RimM from Bacillota: nanobody mutants at the helix and strand site

This site poses a mixed chemical problem. One part is a helical surface where leucine and isoleucine side chains lie among glutamines, lysines and glutamates. Beside it runs a strand that offers its backbone as well as its side chains, with acidic residues along it and an arginine nearby. A binder has to cover the greasy patches without stranding a charge, and also meet the polar strand.

The target is the 16S rRNA processing protein RimM, which helps the small ribosomal subunit mature; the sequence shown may be only one domain of it. The binder is a nanobody. Structures and binding outcomes here were all computed, and none was measured. Residues are numbered sequentially along each chain.

Target sequence: MDKITIIRRIKVKAIVTERLKQELVQQIQEGIKKMEMELSFLEQRNKKALTELTLKASPQVQAVREQFEWEKKKREEGKATLLEQLKKINVLEEGQEVLQGEVEGPVEIKLGDSWDGVLDKEIVIKDGVVVNIR
Starting nanobody: QVQLVESGGGLVQAGGSLRLSCAASGYTFRISAMGWYRQAPGKERELVAGIYLSSGRTYYADSVKGRFTISRDNAKNTVYLQMNSLKPEDTAVYYCAARNYLLNIFLYWGQGTQVTVSS

Here is the predicted structure of the unmutated complex.
């Protein structure tokens, strides 16, 4: 038995194309839209709660206002992160490789294989097609 | 394109158990973590449990620690939520969510599955 199979996480990279950039932009825009909807829901709920507490002269009004501002800030930070990612996509050069993620699967190790080669295996895709395995 | 499909919800008596499943399909290499959120009527969606797919590290909301267990089957691109010692307060729509590797946010969401715990 001159071989053994191990389980590895293998990097998946994509070649930058106009199609890839458009797909990434669409994903980020969907995320931004979701964040905007969550902010709108949060503001509607908070307005209702603060109005009720104010009408009751509740001592909790300030605590509720502070909690709202914290929740709003966290979501605004998430949206800002997505907007920054849009800027990074716009500067990607066509033909370069960008890391997309990882897949887990079996990798065969044989006598004579380079250990670094086993650890550094990658799959490269271009517009949904595997174009290199190295 | 990543799609998430939940299953396993239903009606159960307090003290009972349910197991939720979430299967990911499509470009699953884009997913770095999967987890569960829940939303009860009139409440915000809250994190319940999550698992990092590469390390297997898990995390839980305080309200479910010791009662709920998240697990994964990477070969099937599926995560499970075992819910034990269920309480009426656990009643909610449970959503599967997946974190995008590149963007580092929970970008992908399932349609939700109802869990109802009766007294």
């Amino acid at each position: 038995m001159d071989k053994i199979t191990i389980i590895r996480r293998i990097k998946v990279k994509a070649i930058v194309t106009e199609r890839l950039k458009q797909e990434l932009v669409q994903q980020i825009q969907e995320g931004i839209k979701k964040m905007e909807m969550e902010l709108s829901f949060l503001e509607q709920r908070n307005k209702k709660a603060l109005t009720e507490l104010t009408l009751k002269a509740s001592p909790q009004v300030q605590a509720v206002r502070e909690q709202f501002e914290w929740e709003k800030k966290k979501r605004e930070e998430g949206k800002a992160t997505l907007l920054e990612q849009l800027k990074k996509i716009n500067v990607l050069e066509e033909g370069q490789e960008v890391l997309q993620g990882e897949v887990e699967g079996p990798v065969e190790i044989k006598l004579g294989d380079s250990w670094d080669g086993v650890l550094d295996k990658e799959i490269v895709i271009k517009d949904g097609v595997v174009v290199n395995i190295r | 394109q990543v799609q998430l499909v939940e299953s396993g919800g239903g009606l159960v008596q307090a003290g009972g158990s349910l197991r939720l499943s979430c299967a990911a399909s499509g470009y699953t290499f884009r997913i770095s973590a999967m987890g569960w959120y829940r939303q009860a009527p009139g409440k915000e969606r809250e994190l319940v449990a999550g698992i990092y797919l590469s390390s297997g590290r898990t995390y839980y909301a305080d309200s479910v620690k010791g009662r709920f267990t998240i697990s994964r089957d990477n070969a099937k691109n599926t995560v499970y939520l075992q819910m034990n010692s269920l309480k009426p307060e656990d009643t909610a729509v449970y959503y599967c969510a997946a974190r995008n590797y590149l963007l580092n946010i929970f970008l992908y969401w399932g349609q939700g599955t109802q869990v109802t715990v009766s007294s």

In the starting model, the binder's CDR1 residue F29 paired backbone to backbone with target E102, and CDR3 residue Y101 lay along target L99 to E102. Further along CDR3, L103, I105 and L107 faced the target's helices. In CDR2, S54 touched target R9. The parent, below, is the best design so far by predicted binding, and each mutant was compared with it.

1. This mutant carried F29Y, L102R and L103V. With all of them made in this binder, predicted binding to the target went down a long way, and the parent stayed. F29 in CDR1 had sat against target V12, Q100 and I125. In CDR3, L102 had only grazed the target near L24 and L99, while L103 had covered I28 and Q85. The mutant's model gave no reliable placement, so the share of each replacement is unknown. A charged arginine beside leucines is one plausible cost.

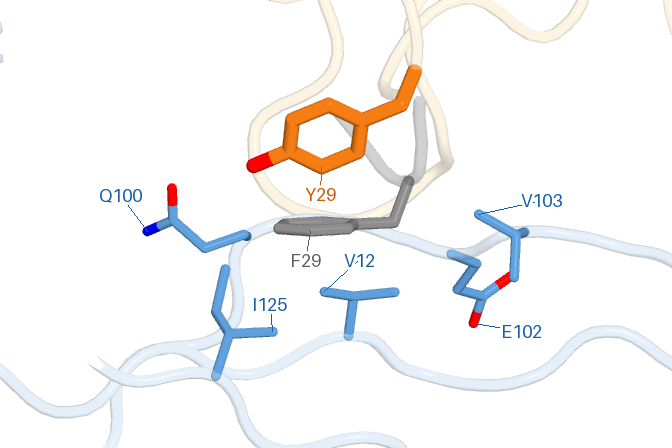
F29Y in CDR1, with the old side chain in gray, the new one in orange and target residues V12, Q100, E102, V103 and I125 in blue. Dashes in these pictures mark polar contacts in a single prediction; the text goes by what most predictions agree on, which may be fewer bonds.

2. The next replacement was Y101L, alone. The predicted affinity conferred by Y101L trailed that of the parent by a wide margin, so the parent was kept. Y101, in CDR3, had lain against target L99, Q100, G101 and E102 and hydrogen-bonded to E102. Leucine has no hydroxyl with which to keep that bond. The model could not place the mutant dependably, so the contacts don't explain the size of the drop.

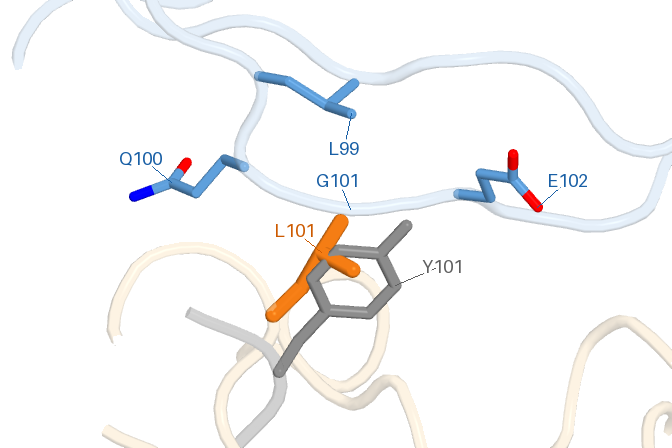
Y101L in CDR3, beside target residues L99, Q100, G101 and E102.

3. Y101M followed at the same position. Its predicted effect on affinity was detrimental, and the parent was unchanged. Methionine is long and flexible and could in principle reach the same strand, but it lacks both the ring and the hydroxyl of tyrosine. Again no trustworthy pose came out, which leaves the cause open.

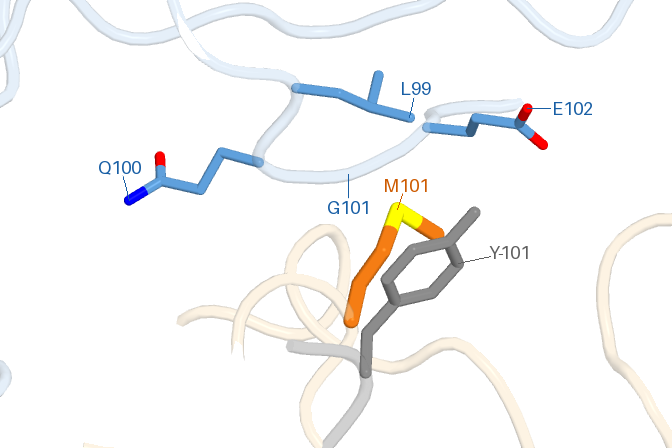
Y101M in CDR3, beside target residues L99, Q100, G101 and E102.

4. S54G, N100I and L103D were made together. With them in this binder, predicted binding to the target went down, and the parent stayed. S54 had touched target R9, N100 had come only loosely near target Q27, and L103 had covered I28 and Q85 on the helices. The model offered no dependable arrangement for the new side chains. An acidic group in place of L103 would suit that greasy neighborhood poorly, though the replacements were never separated.

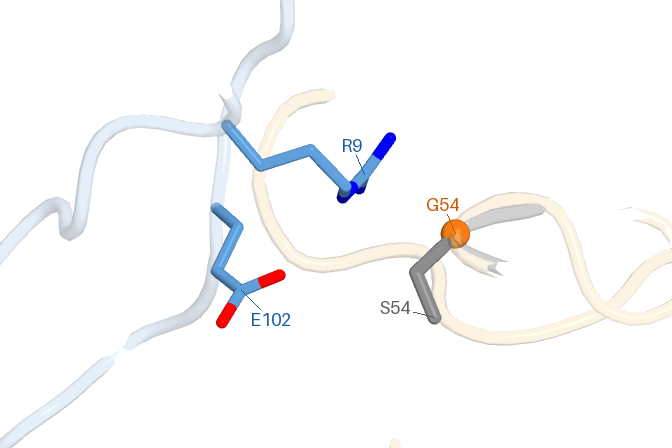
S54G in CDR2, with the mutant laid onto the earlier design's pose, near target residues R9 and E102.

5. This mutant combined F29Y, S54E and L107N. The predicted affinity conferred by the set exceeded that of the parent, and it became the new parent. Y29 kept the backbone pairing with target E102 and the neighbors of F29, and added V103. N107 hydrogen-bonded to target Q27, where L107 had made a nonpolar contact. N100 also gained a hydrogen bond to Q27, and L103 reached L24. Not everything improved: E54 left R9 and sat near E102, a like charge, and framework N74 lost its hydrogen bond to target E104. The gain belongs to the set, not to any one replacement.

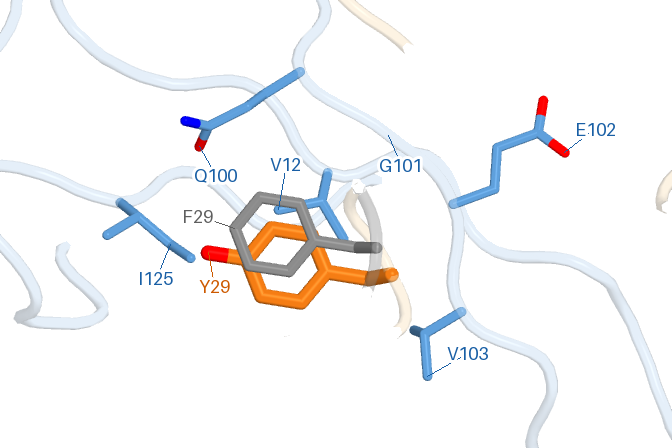
F29Y in CDR1, beside target residues V12, Q100, G101, E102, V103 and I125.

6. Y101F was made alone in the new parent. Its predicted effect on affinity was detrimental, so the parent was kept. Phenylalanine differs from tyrosine only by the missing hydroxyl. F101 still lay against target L99, Q100 and G101, but both the hydrogen bond and the packing contact with E102 were gone. Losing touch with E102 altogether may account for the drop.

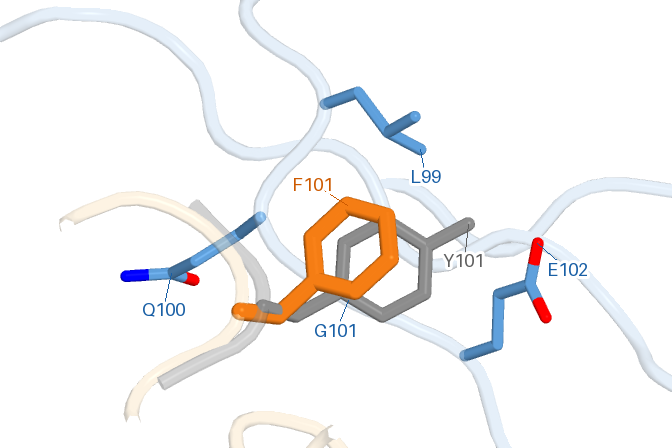
Y101F in CDR3, beside target residues L99, Q100, G101 and E102.

7. Y101M was made again, this time in the new parent. With it in this binder, predicted binding to the target went down sharply, and the parent stayed. The tyrosine it replaced had the same strand contacts and the same hydrogen bond to target E102 as before. No credible pose was returned for M101, so the contacts cannot say why the loss looked larger here than in the starting design.

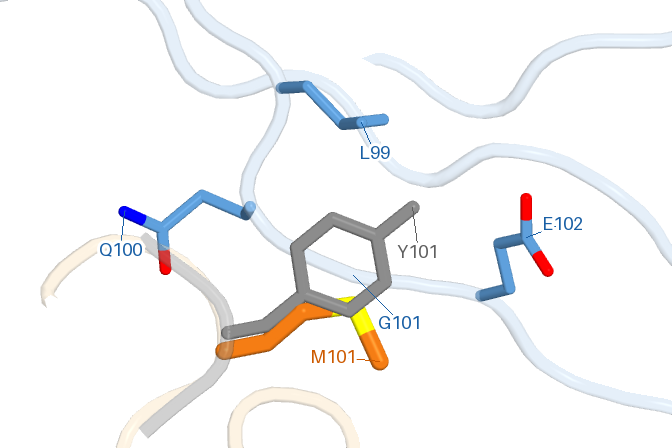
Y101M in CDR3 of the later parent, beside target residues L99, Q100, G101 and E102.

8. L103T was a single replacement in CDR3. The predicted affinity it conferred trailed that of the parent by a wide margin, and the parent remained. L103 had rested against target L24, Q27 and I28, while its own backbone hydrogen-bonded to Q85. Threonine is shorter and more polar, so it probably covers the nonpolar helix surface less well. The model did not settle on a placement that could confirm this.

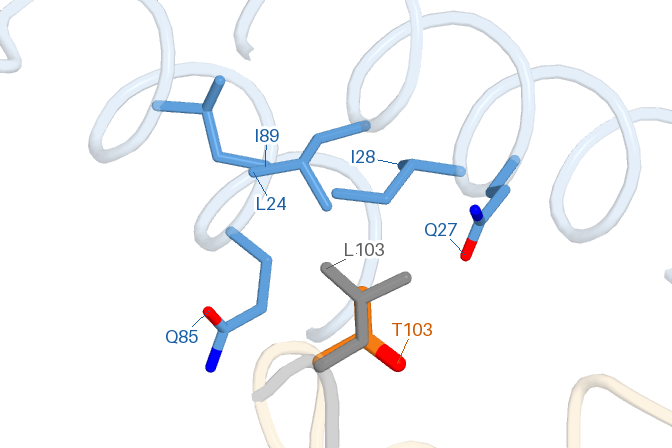
L103T in CDR3, beside target residues L24, Q27, I28, Q85 and I89.

9. E54R, N100H and L103M came together. The predicted effect on affinity was strongly detrimental, and the parent stayed. R54 formed a salt bridge with target E102 but also sat near R9 and K11, which carry the same charge as arginine. H100 kept the hydrogen bond to Q27. M103 touched Q27, I28 and L82 but lost L24 and the backbone bond to Q85, and the unchanged Y101 lost its hydrogen bond to E102. Crowding of positive charge may have contributed, but the set can't be split.

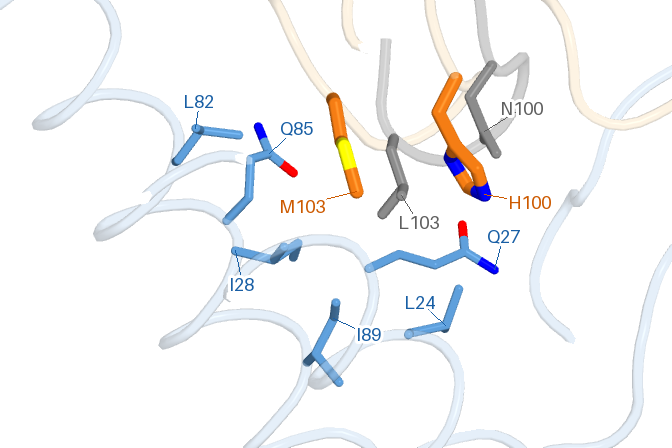
L103M and N100H in CDR3, beside target residues L24, Q27, I28, L82, Q85 and I89.

10. L103E was made alone. With it in this binder, predicted binding to the target went down, and the parent was retained. The binder settled in a different pose. The side chain of E103 hydrogen-bonded to the backbone of target E102 and lay against G101 and E102, far from the helix contacts L103 had made. A charged side chain is a poor match for the nonpolar surface that leucine had covered, and the new polar bond did not appear to make up for it.

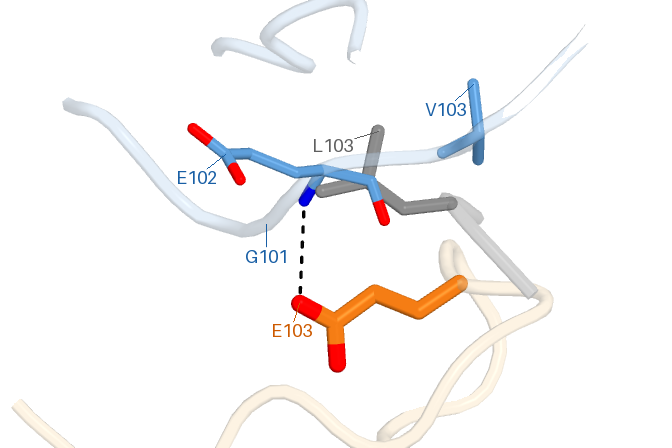
L103E in CDR3, with the old binder laid onto the new pose, beside target residues G101, E102 and V103.

11. R30I, N100G and L102F were combined. The predicted affinity they conferred trailed that of the parent by a wide margin, so the parent stayed. R30 in CDR1 had made a salt bridge with target E23, N100 had hydrogen-bonded to Q27, and L102 had lain against L24, V98 and Q100. Isoleucine cannot form the salt bridge and glycine has no side chain to offer Q27, so lost polar contacts are a reasonable suspicion. No firm pose supports it, and L102F cannot be judged from this set.

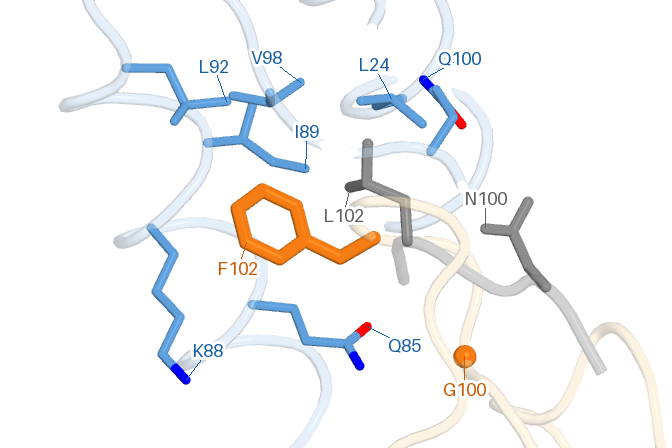
L102F and N100G in CDR3, beside target residues L24, Q85, K88, I89, L92, V98 and Q100.

12. N100S, L103G and I105S all fell in CDR3. Their combined predicted effect on affinity was strongly detrimental, and the parent was kept. N100 had bonded to target Q27, L103 had covered L24, Q27 and I28, and I105 had met L82. The replacements removed much of the loop's nonpolar surface, which probably weakened its hold on the helices. The mutant's own contacts could not be read with any confidence.

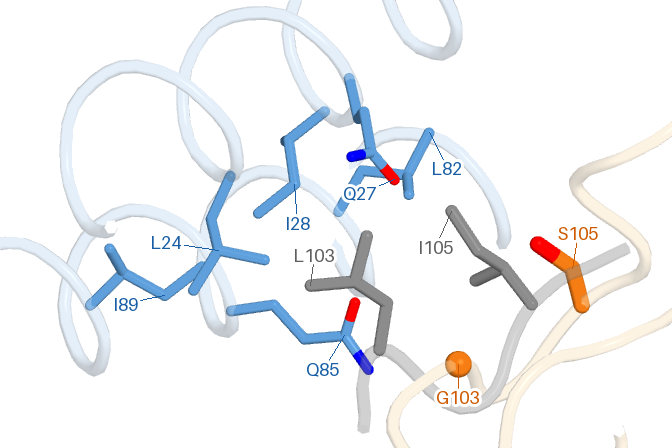
L103G and I105S in CDR3, with the mutant laid onto the earlier design's pose, beside target residues L24, Q27, I28, L82, Q85 and I89.

13. This mutant joined Y29T, N100I and I105V. With all of them in this binder, predicted binding to the target went down a long way, and the parent stayed. Y29 had sat against target V12, Q100, V103 and I125, N100 had bonded to Q27, and I105 had touched L82. Threonine gives up the ring that filled the CDR1 contact, a likely cost. The model was too uncertain to show what replaced it, or to separate the changes.

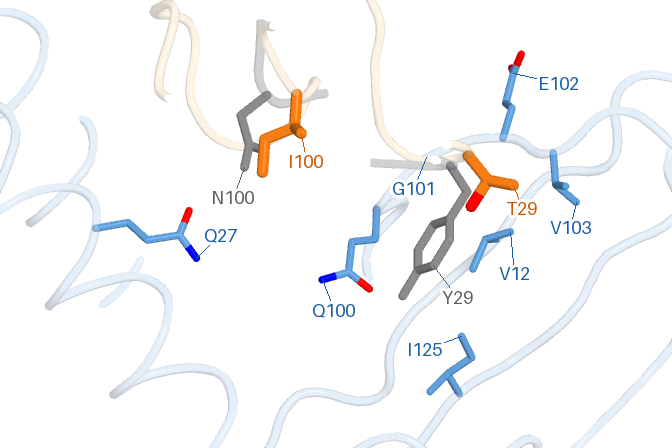
Y29T in CDR1 and N100I in CDR3, with the mutant laid onto the earlier design's pose, beside target residues V12, Q27, Q100, G101, E102, V103 and I125.

14. E54N was a single replacement in CDR2. The predicted affinity it conferred exceeded that of the parent, and it became the new parent. E54 had sat close to target E102, acid beside acid. N54 instead lay against R9, and framework N74 regained its hydrogen bond to E104. Removing the like charge near E102 is the simplest explanation.

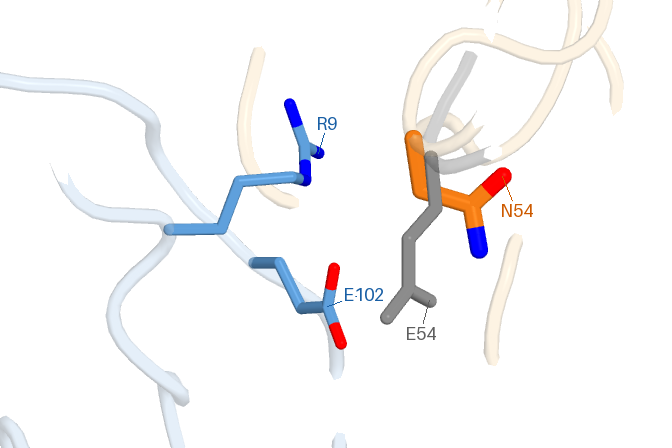
E54N in CDR2, beside target residues R9 and E102.

15. L102F, L103F and N107L were made together. Their predicted effect on affinity was beneficial, and the mutant became the new parent. F102 lay against target L24, K88, L92 and V98, where L102 had met only L24. F103 covered L24, I28, Q85 and I89, though the backbone bond to Q85 was lost. L107 gave up its hydrogen bond to Q27, while Y108 gained one there. Framework E44 moved against W70. The larger aromatic surfaces probably helped cover the helices, but the replacements were not tested apart.

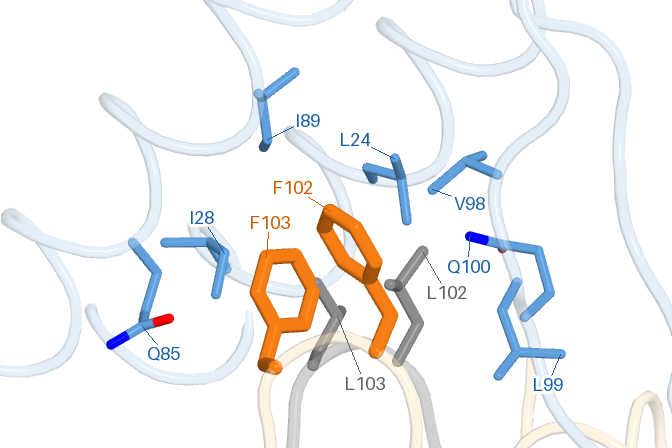
L103F and L102F in CDR3, beside target residues L24, I28, Q85, I89, V98, L99 and Q100.

16. Y29H was made alone in CDR1. With it in this binder, predicted binding to the target went down, and the parent stayed. Y29 had sat against target V12 and Q100. H29 kept V12 and the backbone pairing with E102 but lost Q100, even as N54 came back against R9. Histidine's smaller, more polar ring probably fills this contact less well.

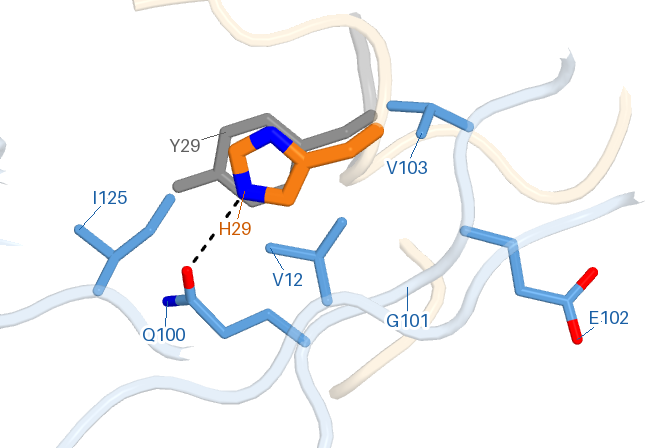
Y29H in CDR1, beside target residues V12, Q100, G101, E102, V103 and I125.

17. Y101I was made alone in CDR3. The predicted affinity it conferred about equaled that of the parent, which was retained. I101 kept the tyrosine's nonpolar contacts with target L99, Q100, G101 and E102 but lost the hydrogen bond to E102. Y108 also lost its bond to Q27, while Y29 gained contact with G101. Keeping the packing against E102 may have offset the missing bond.

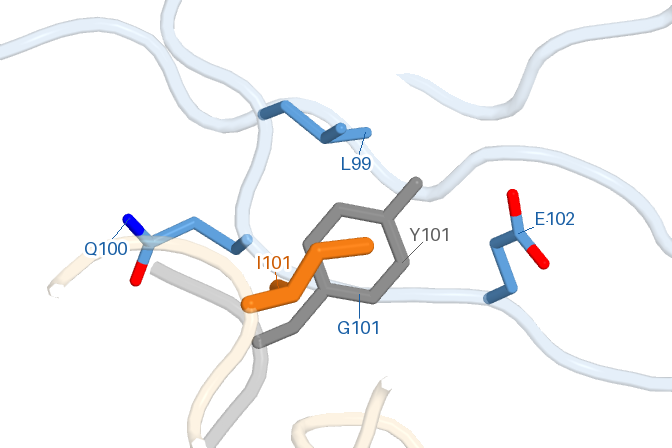
Y101I in CDR3, beside target residues L99, Q100, G101 and E102.

The overall best was the parent set by L102F, L103F and N107L. It differed from the starting nanobody by F29Y, S54N, L102F and L103F, position 107 having returned to leucine. Its predicted binding was far better than the start's, with moderate confidence in the modelled interface.

Best nanobody: QVQLVESGGGLVQAGGSLRLSCAASGYTYRISAMGWYRQAPGKERELVAGIYLNSGRTYYADSVKGRFTISRDNAKNTVYLQMNSLKPEDTAVYYCAARNYFFNIFLYWGQGTQVTVSS

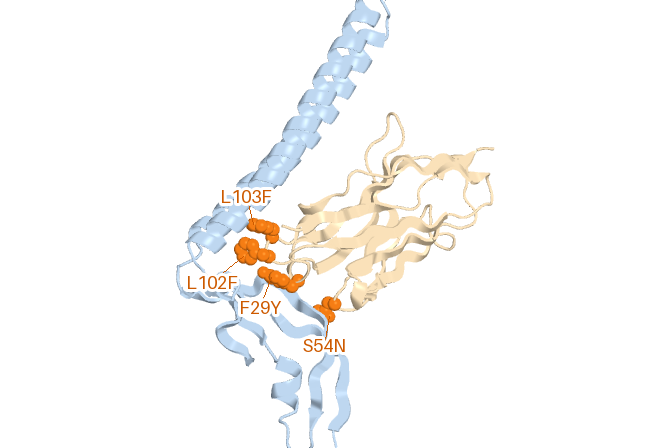
The whole modelled complex, with the target in pale blue, the binder in pale orange, and the side chains that differ from the start as orange spheres.

What this target wants from a binder

The predictions favor a nonpolar CDR3 against the helices. At 103, a large nonpolar side chain looked best: threonine and glutamate each cost binding alone, and phenylalanine arrived in a favorable set. Phenylalanine at 102 came in that same set, but also in a poor one, so its own value is unproven. Isoleucine at 105 was lost only in poor combinations.

Against the strand, position 29 favors an aromatic ring. Histidine was worse alone, and tyrosine was never compared with phenylalanine in isolation. Tyrosine suits 101, where it meets L99 to E102. Phenylalanine, leucine and methionine were worse there, while isoleucine held level in the later parent only, the one background where it was tried.

At 54, near both R9 and E102, a small neutral polar residue is the safer choice; asparagine clearly beat glutamate. Asparagine at 100 can bond to Q27, and every set that replaced it did poorly, though it was never changed alone. Position 107 remains unsettled, since leucine and asparagine each appeared in a favorable set.

The things to avoid are charged or shortened side chains facing the helices, and an acid set beside E102.